# Reading the interface between a nanobody and a NIPSNAP protein

The target is a NIPSNAP domain-containing protein from Flavobacteriaceae: MKIFVSILTCFLFTISGLYAQEEMKAEKYENPQWYWIVKIDFAPGKMNRAKEIIEDYFMKASEDAATPMPKMALDMTSGEYDMLVVWHMKDGIEGMNWKTSPDDVKWFQSMTKIAGSPEKAQEILNEYESYIIGSEADLGRMAW

The starting binder is a nanobody of 112 residues: EVQLVESGGGLVQAGGSLRLSCVASGIDIEFYRLAWYRQPPGNERDWVATIRDDDTDYADSVKGRFTVSRDNAKNTLYLQMNSLEPEDTATYYCWDFDDPIWGQGTLVTVSS

Structure prediction before any mutation:
């Protein structure tokens, strides 16, 4: 009989842990809450204009479309980034399966209405993106 | 868990008034961006009003007739609806932008 202590059954290195957990059962988080964390660095002198675009267009579009807004937005006073933004992901990780989500569609439709045309909406998006010189994005799950 | 529960809907004659309530739990509404939406029968949901801190904003169709407000001690959002018209007939929902969740809705029917 070949006892393959494969990588999957490498119990010998974790035997004490596995024996201590012989009643261990597979378990998922009961109601995990996921967050998308974005850090943004703006071009020098452009942060105020970027914030105007957020308030006058992006937030108005979210209002019209009934789409989420950030749970948290911080002006960073140290480190490499100017702003930290936290989004509560209402659909959890499954929401990341969308290439273009239903919320994205509704939001852009509202942007076109507010800006006056799809072309104008895209120009506003392009202007905002032109102010971003660096960004990082991460996922986090509520710990407690 | 964040929950929003609307109440106060009912049948009212045109020109009448109603006040809707949205009782929140799991959040402190003082610090949240909240809104009222409505869904007329057979139509999509439409924005009605938003409250953020002390700022309020309204859809053009309801300006001057509807007032959004809150009572932080009761953790309750209100929508005062005056001079109601049949076109205001809809299910009214409260919405939390920051922790995205809908309430169950309350039906308002305005008869002519």

The target site combines a helix carrying K60 and E63, a largely nonpolar loop from A66 to P70, the strand residues K71 and H88, and nearby K90. The nanobody meets it with framework residues and its binding loops, CDR1, CDR2 and CDR3. Numbering runs sequentially along each chain and follows no antibody scheme.

All structures and outcomes here are computed predictions, with no affinity measured. Each variant is made from and compared with the reference, the best design so far, which is initially the starting binder.

## CDR3 and its neighbours

Problem: A variant changes F to K at position 97 and P to R at position 100, both in CDR3. Binder F97 rests against target E63 and M69 and shares a backbone hydrogen bond with M69, while binder P100 touches target P68, H88 and K90. Is this an upgrade?

Solution: No, it is predicted to be a large downgrade, with no reliable bound arrangement. Long, charged side chains may fit poorly where the rings sit, though their effects cannot be separated.

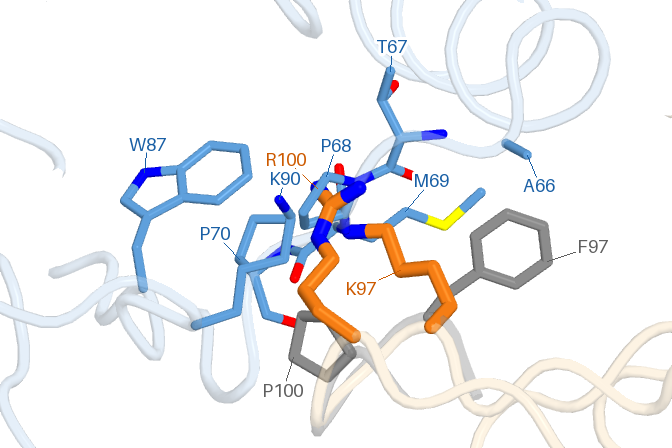
F to K at position 97 and P to R at position 100, laid onto the reference pose, with old side chains gray, new ones orange and target residues, including P68, M69 and K90, blue. The close-ups each come from a single predicted structure, whose polar contacts are dashed; only those that persist from model to model count as bonds in the text.

Problem: Does changing F to L at position 97 and P to S at position 100, the same rings beside target M69 and P68, make a better binder?

Solution: No, it is expected to be a much poorer binder, and its placement is uncertain. Neither newcomer is charged, so shape may matter too.

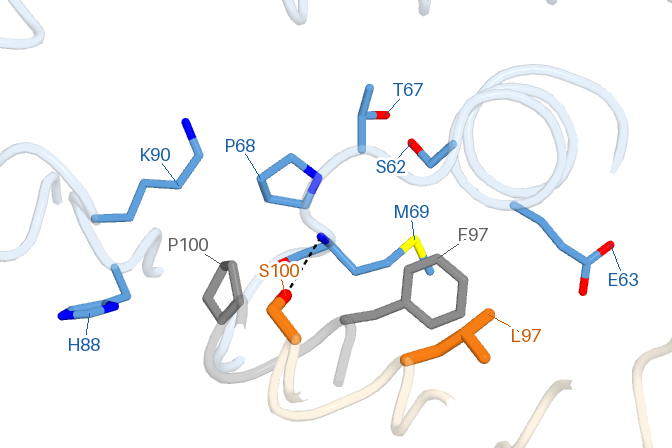
F to L at position 97 and P to S at position 100, near target E63, P68, M69 and H88.

Problem: F to L at position 97 and P to V at position 100 put branched, nonpolar side chains in place of the rings on the target loop. Is binding tighter, looser or the same?

Solution: Much looser, by prediction, with no dependable contacts to read. Nonpolar character alone seems insufficient for this pair of positions.

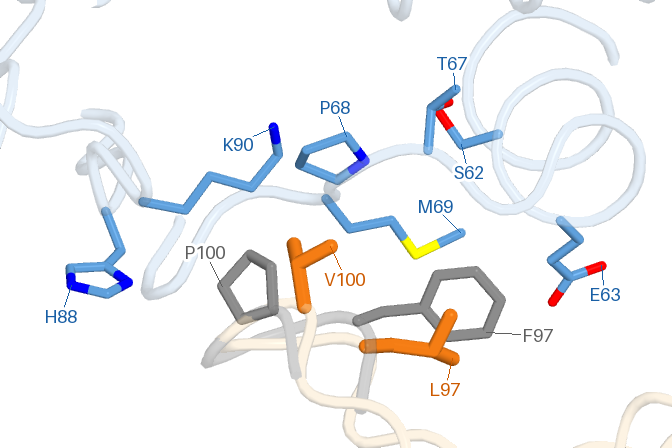
F to L at position 97 and P to V at position 100, near target E63, P68, M69 and K90.

Problem: Take T to S at position 50, in CDR2, with F to Y at position 97. Binder T50 hydrogen-bonds to target E63, which binder F97 also touches. Is the pair affinity-enhancing, affinity-reducing or neutral?

Solution: Strongly affinity-reducing in the prediction, which settles on no trustworthy complex. Both mutations are conservative, suggesting little tolerance around target E63.

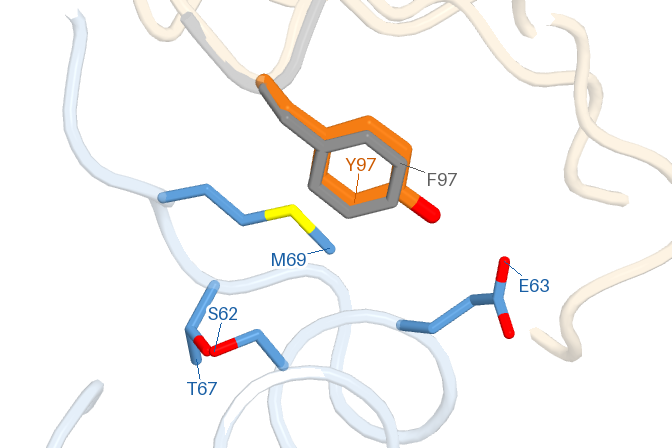
F to Y at position 97, beside target S62, E63, T67 and M69.

Problem: Binder Y32, in CDR1, hydrogen-bonds to target K71, and binder F97 lies against target M69. Is Y to W at position 32 with F to V at position 97 an upgrade?

Solution: No, it is a large computed downgrade, without a convincing bound structure. Tryptophan lacks the hydroxyl and valine fills less space than phenylalanine, so either could contribute.

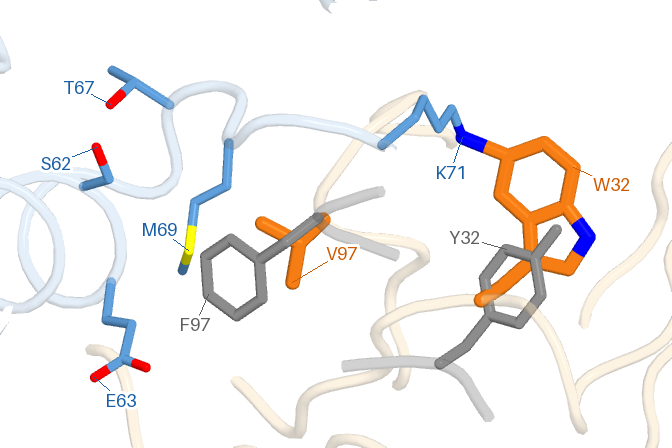
Y to W at position 32 and F to V at position 97, with target E63, M69 and K71.

Problem: Binder D99, in CDR3, sits against target K71 and H88, forming a salt bridge with the first and a hydrogen bond with the second. Does D to H at position 99 make a better binder?

Solution: No, the predicted binder is far poorer and cannot be placed reliably. This mutation acts alone, so the small, acidic aspartate probably suits the spot better than a bulkier, mostly neutral ring.

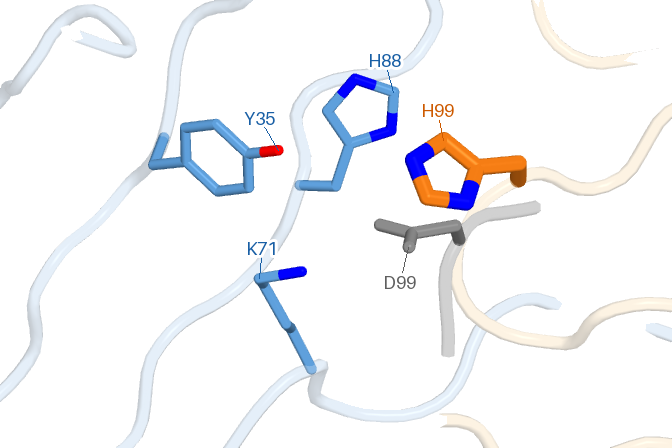
D to H at position 99, beside target Y35, K71 and H88.

Problem: T to N at position 50 replaces a hydrogen-bond partner of target E63, and P to I at position 100 replaces the ring touching target P68, H88 and K90. Tighter, looser or the same?

Solution: Far looser, as modelled, with no clear docking. Altered hydrogen-bond geometry or the loss of proline's backbone restraint could be responsible.

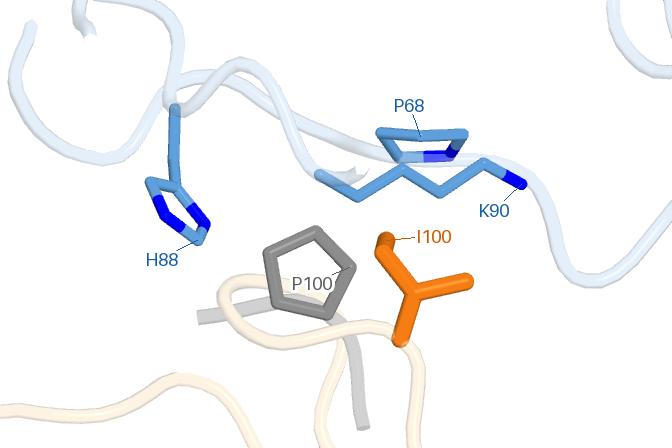
P to I at position 100, beside target P68, H88 and K90.

Problem: D to H at position 99 and P to W at position 100 replace neighbours that both touch target H88. How should the effect on affinity be categorised?

Solution: As strongly affinity-reducing by prediction, with the binding geometry unresolved. The histidine is already very costly alone, so this says little about tryptophan.

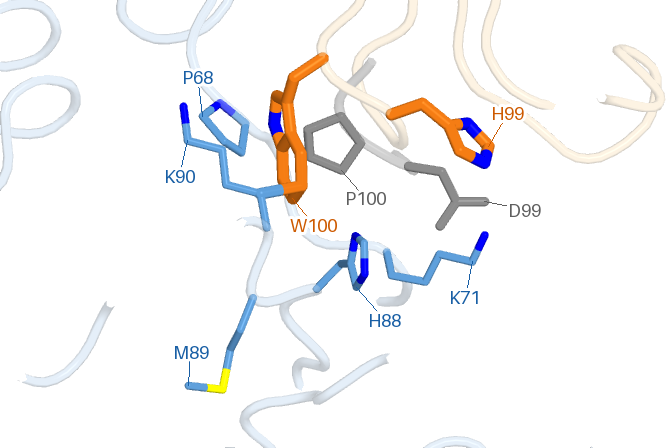
D to H at position 99 and P to W at position 100, near target P68, K71, H88 and K90.

## Along the target's helix and loops

Problem: Binder R33, in CDR1, touches target M69 and hydrogen-bonds to the backbone of target P70. Binder D57, in CDR2, forms a salt bridge with target K60 but lies near the like-charged E63. Is R to L at position 33 with D to Q at position 57 an upgrade?

Solution: No, it is a predicted downgrade. Binder L33 keeps only the M69 contact, and Q57 finds no steady partner. The salt bridge to target K71 passes from binder D99 to D98, which also gains a backbone hydrogen bond with target H88. Binder W95 loses target T67, and binder P100 loses H88. Removing the polar links may shift the whole fit.

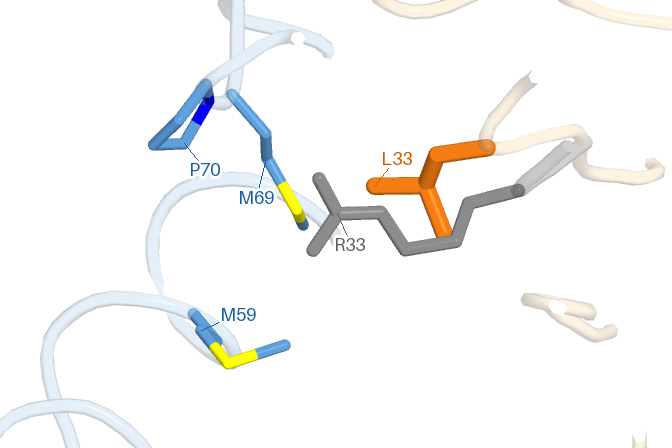
R to L at position 33, beside target M59, M69 and P70.

Problem: Does F to Y at position 97 alone, adding a hydroxyl to the ring against target E63 and M69, make a better binder?

Solution: No, it is computed to be poorer. Binder Y97 keeps the same packing and backbone hydrogen bond, so the contacts do not explain the loss. The larger drop when serine also occupies position 50 suggests that serine adds its own cost.

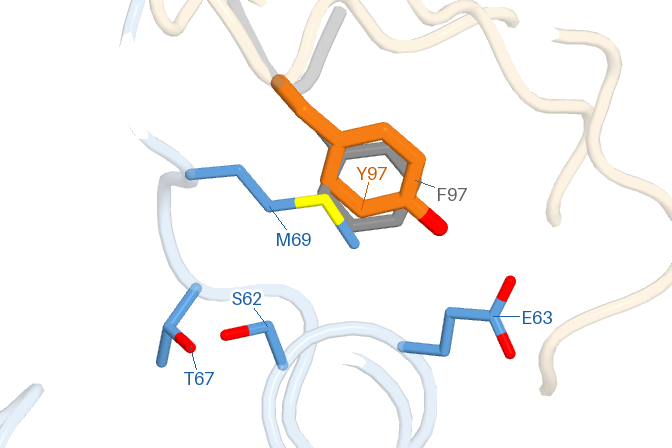
F to Y at position 97, with target S62, E63, T67 and M69.

Problem: P to D at position 100 replaces the ring against target P68, H88 and K90 with an acid. What is the verdict: tighter, looser or the same?

Solution: Looser, by prediction. Binder D100 forms a salt bridge with target K90 but leaves P68 and H88, and sits near the binder's own acidic D103. Binder D98 gains a backbone hydrogen bond with target H88, while the F97 bond to target M69 and the D99 bridge to target K71 disappear. The new charge pair apparently cannot repay that disruption.

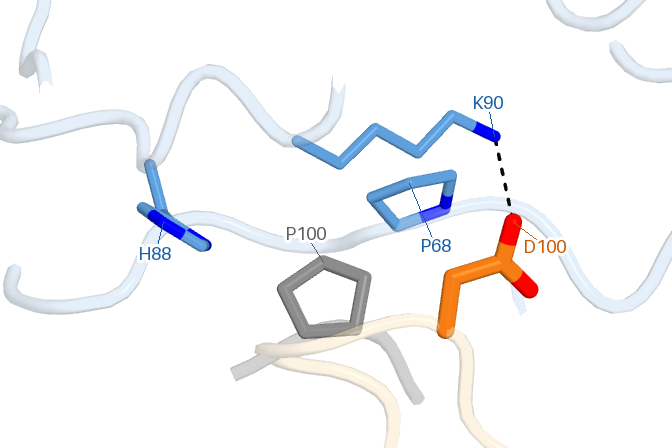
P to D at position 100, beside target P68, H88 and K90.

Problem: F to K at position 97 with P to D at position 100 removes the rings touching target M69 and P68. Does this enhance affinity, reduce it or leave it unchanged?

Solution: It greatly reduces predicted affinity, and no credible complex emerges. The aspartate alone costs less, which points to lysine as an added burden, perhaps because it cannot pack like a flat ring.

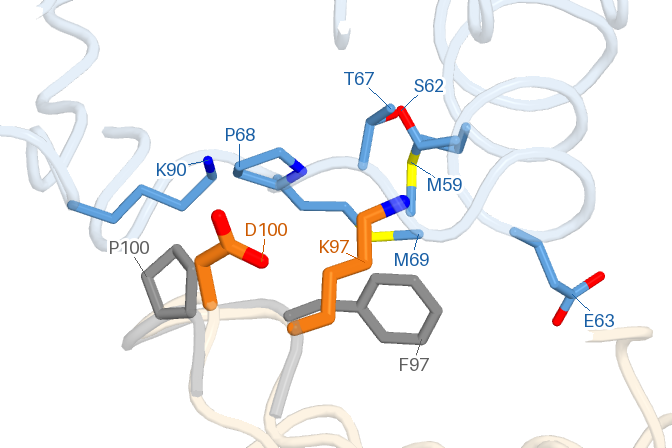
F to K at position 97 and P to D at position 100, laid onto the reference pose near target E63, P68, M69 and K90.

Problem: Binder D57 pairs with target K60, and binder F97 leans on target E63 and M69. Is D to P at position 57 with F to R at position 97 an upgrade?

Solution: No, it is a large modelled downgrade, with no secure placement. Any attraction between arginine and target E63 seems outweighed by the lost ring, the proline substitution or both.

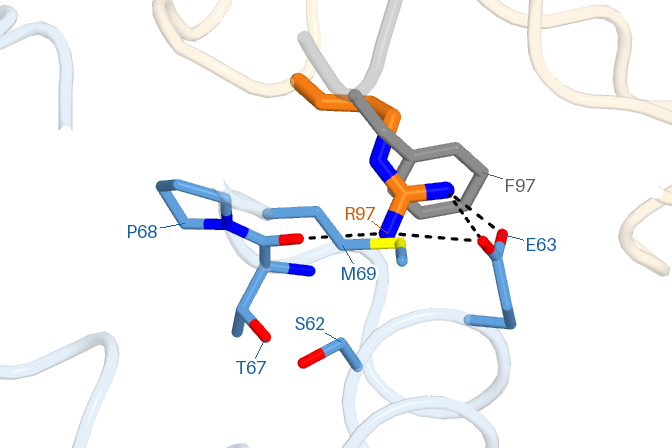
F to R at position 97, near target E63, T67 and M69.

## Around target K71

Problem: Binder Y32 hydrogen-bonds to target K71, while binder D98, in CDR3, only grazes target M69, P70, K71 and H88. Does Y to Q at position 32 with D to I at position 98 make a better binder?

Solution: Yes, it is predicted to be better, and both mutations carry forward in the new reference. Binder I98 rests against target K71, and Q32 makes no lasting contact. Binder R33 loses its hydrogen bond to target P70, D99 its salt bridge to target K71, and P100 its contact with target H88. New packing may outweigh these losses, but neither mutation can take sole credit.

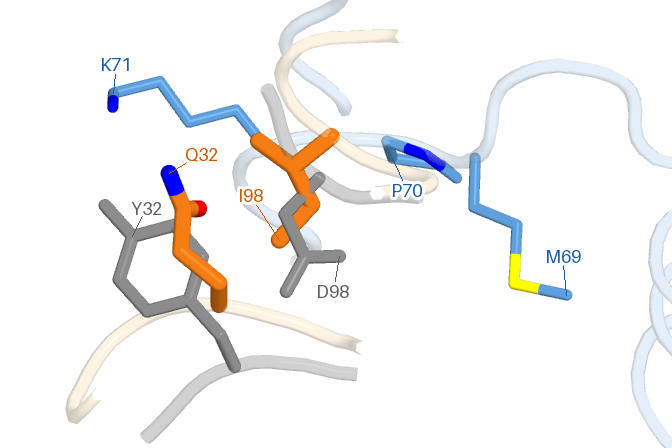
Y to Q at position 32 and D to I at position 98, near target M69, P70 and K71.

Problem: I to Q at position 98 swaps the nonpolar side chain touching target K71 for an amide. Tighter, looser or the same?

Solution: Tighter, as computed, and this variant becomes the reference. Binder Q98 lies against target P70 and K71 and hydrogen-bonds to the K71 backbone. Binder D99 regains its packing and salt bridge with K71, and binder P100 again touches target H88. Glutamine probably helps by combining packing with a hydrogen bond while letting its neighbours settle.

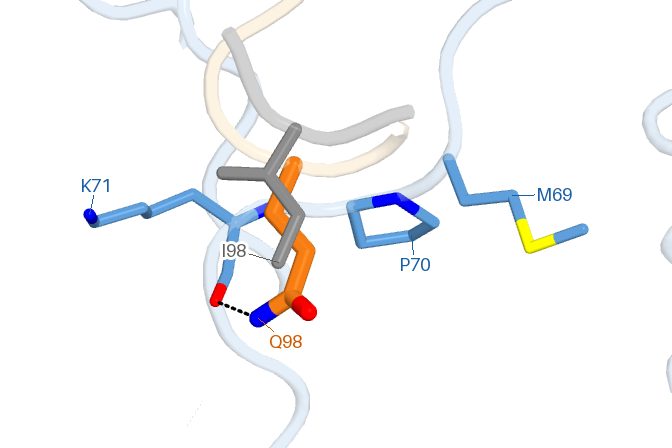
I to Q at position 98, beside target M69, P70 and K71.

## The whole interface

The best design carries Y to Q at position 32 and D to Q at position 98. Its interface is confidently modelled, and it is predicted to bind far better than the start.

Its sequence is: EVQLVESGGGLVQAGGSLRLSCVASGIDIEFQRLAWYRQPPGNERDWVATIRDDDTDYADSVKGRFTVSRDNAKNTLYLQMNSLEPEDTATYYCWDFQDPIWGQGTLVTVSS

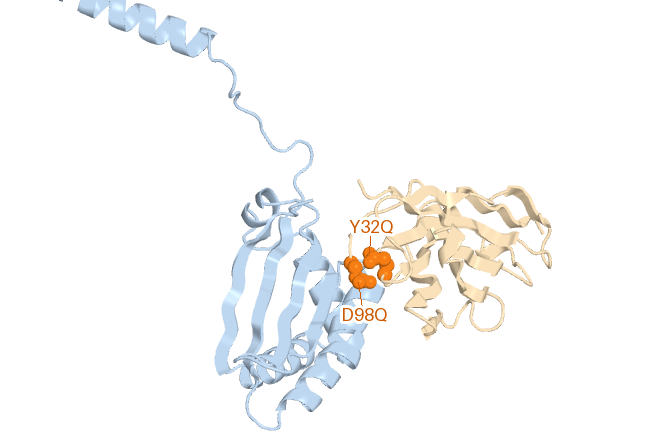
The final complex, with the target pale blue, the binder pale orange and the side chains that differ from the start as orange spheres.

The predictions favor a binder whose CDR3 follows the target loop toward K71 and H88. They prefer phenylalanine's plain aromatic ring at position 97, a neutral amide reaching the target backbone at 98, a small acid at 99 and proline at 100.

Around this core, binder Y37, W95 and W102 cover target A66, and binder W47 rests on target E63, though these aromatics are untested. Threonine at 50 appears worth keeping for target E63. So do binder R33 and D57, beside target M69 and K60, although neither is changed alone. Position 32 can do without a steady contact.

The predictions argue against tyrosine or lysine at 97, histidine at 99 and aspartate at 100, and every other variant replacing binder F97 or P100 also fares badly. They favor adding contacts where a side chain is underused, and disfavor trading close packing for a salt bridge.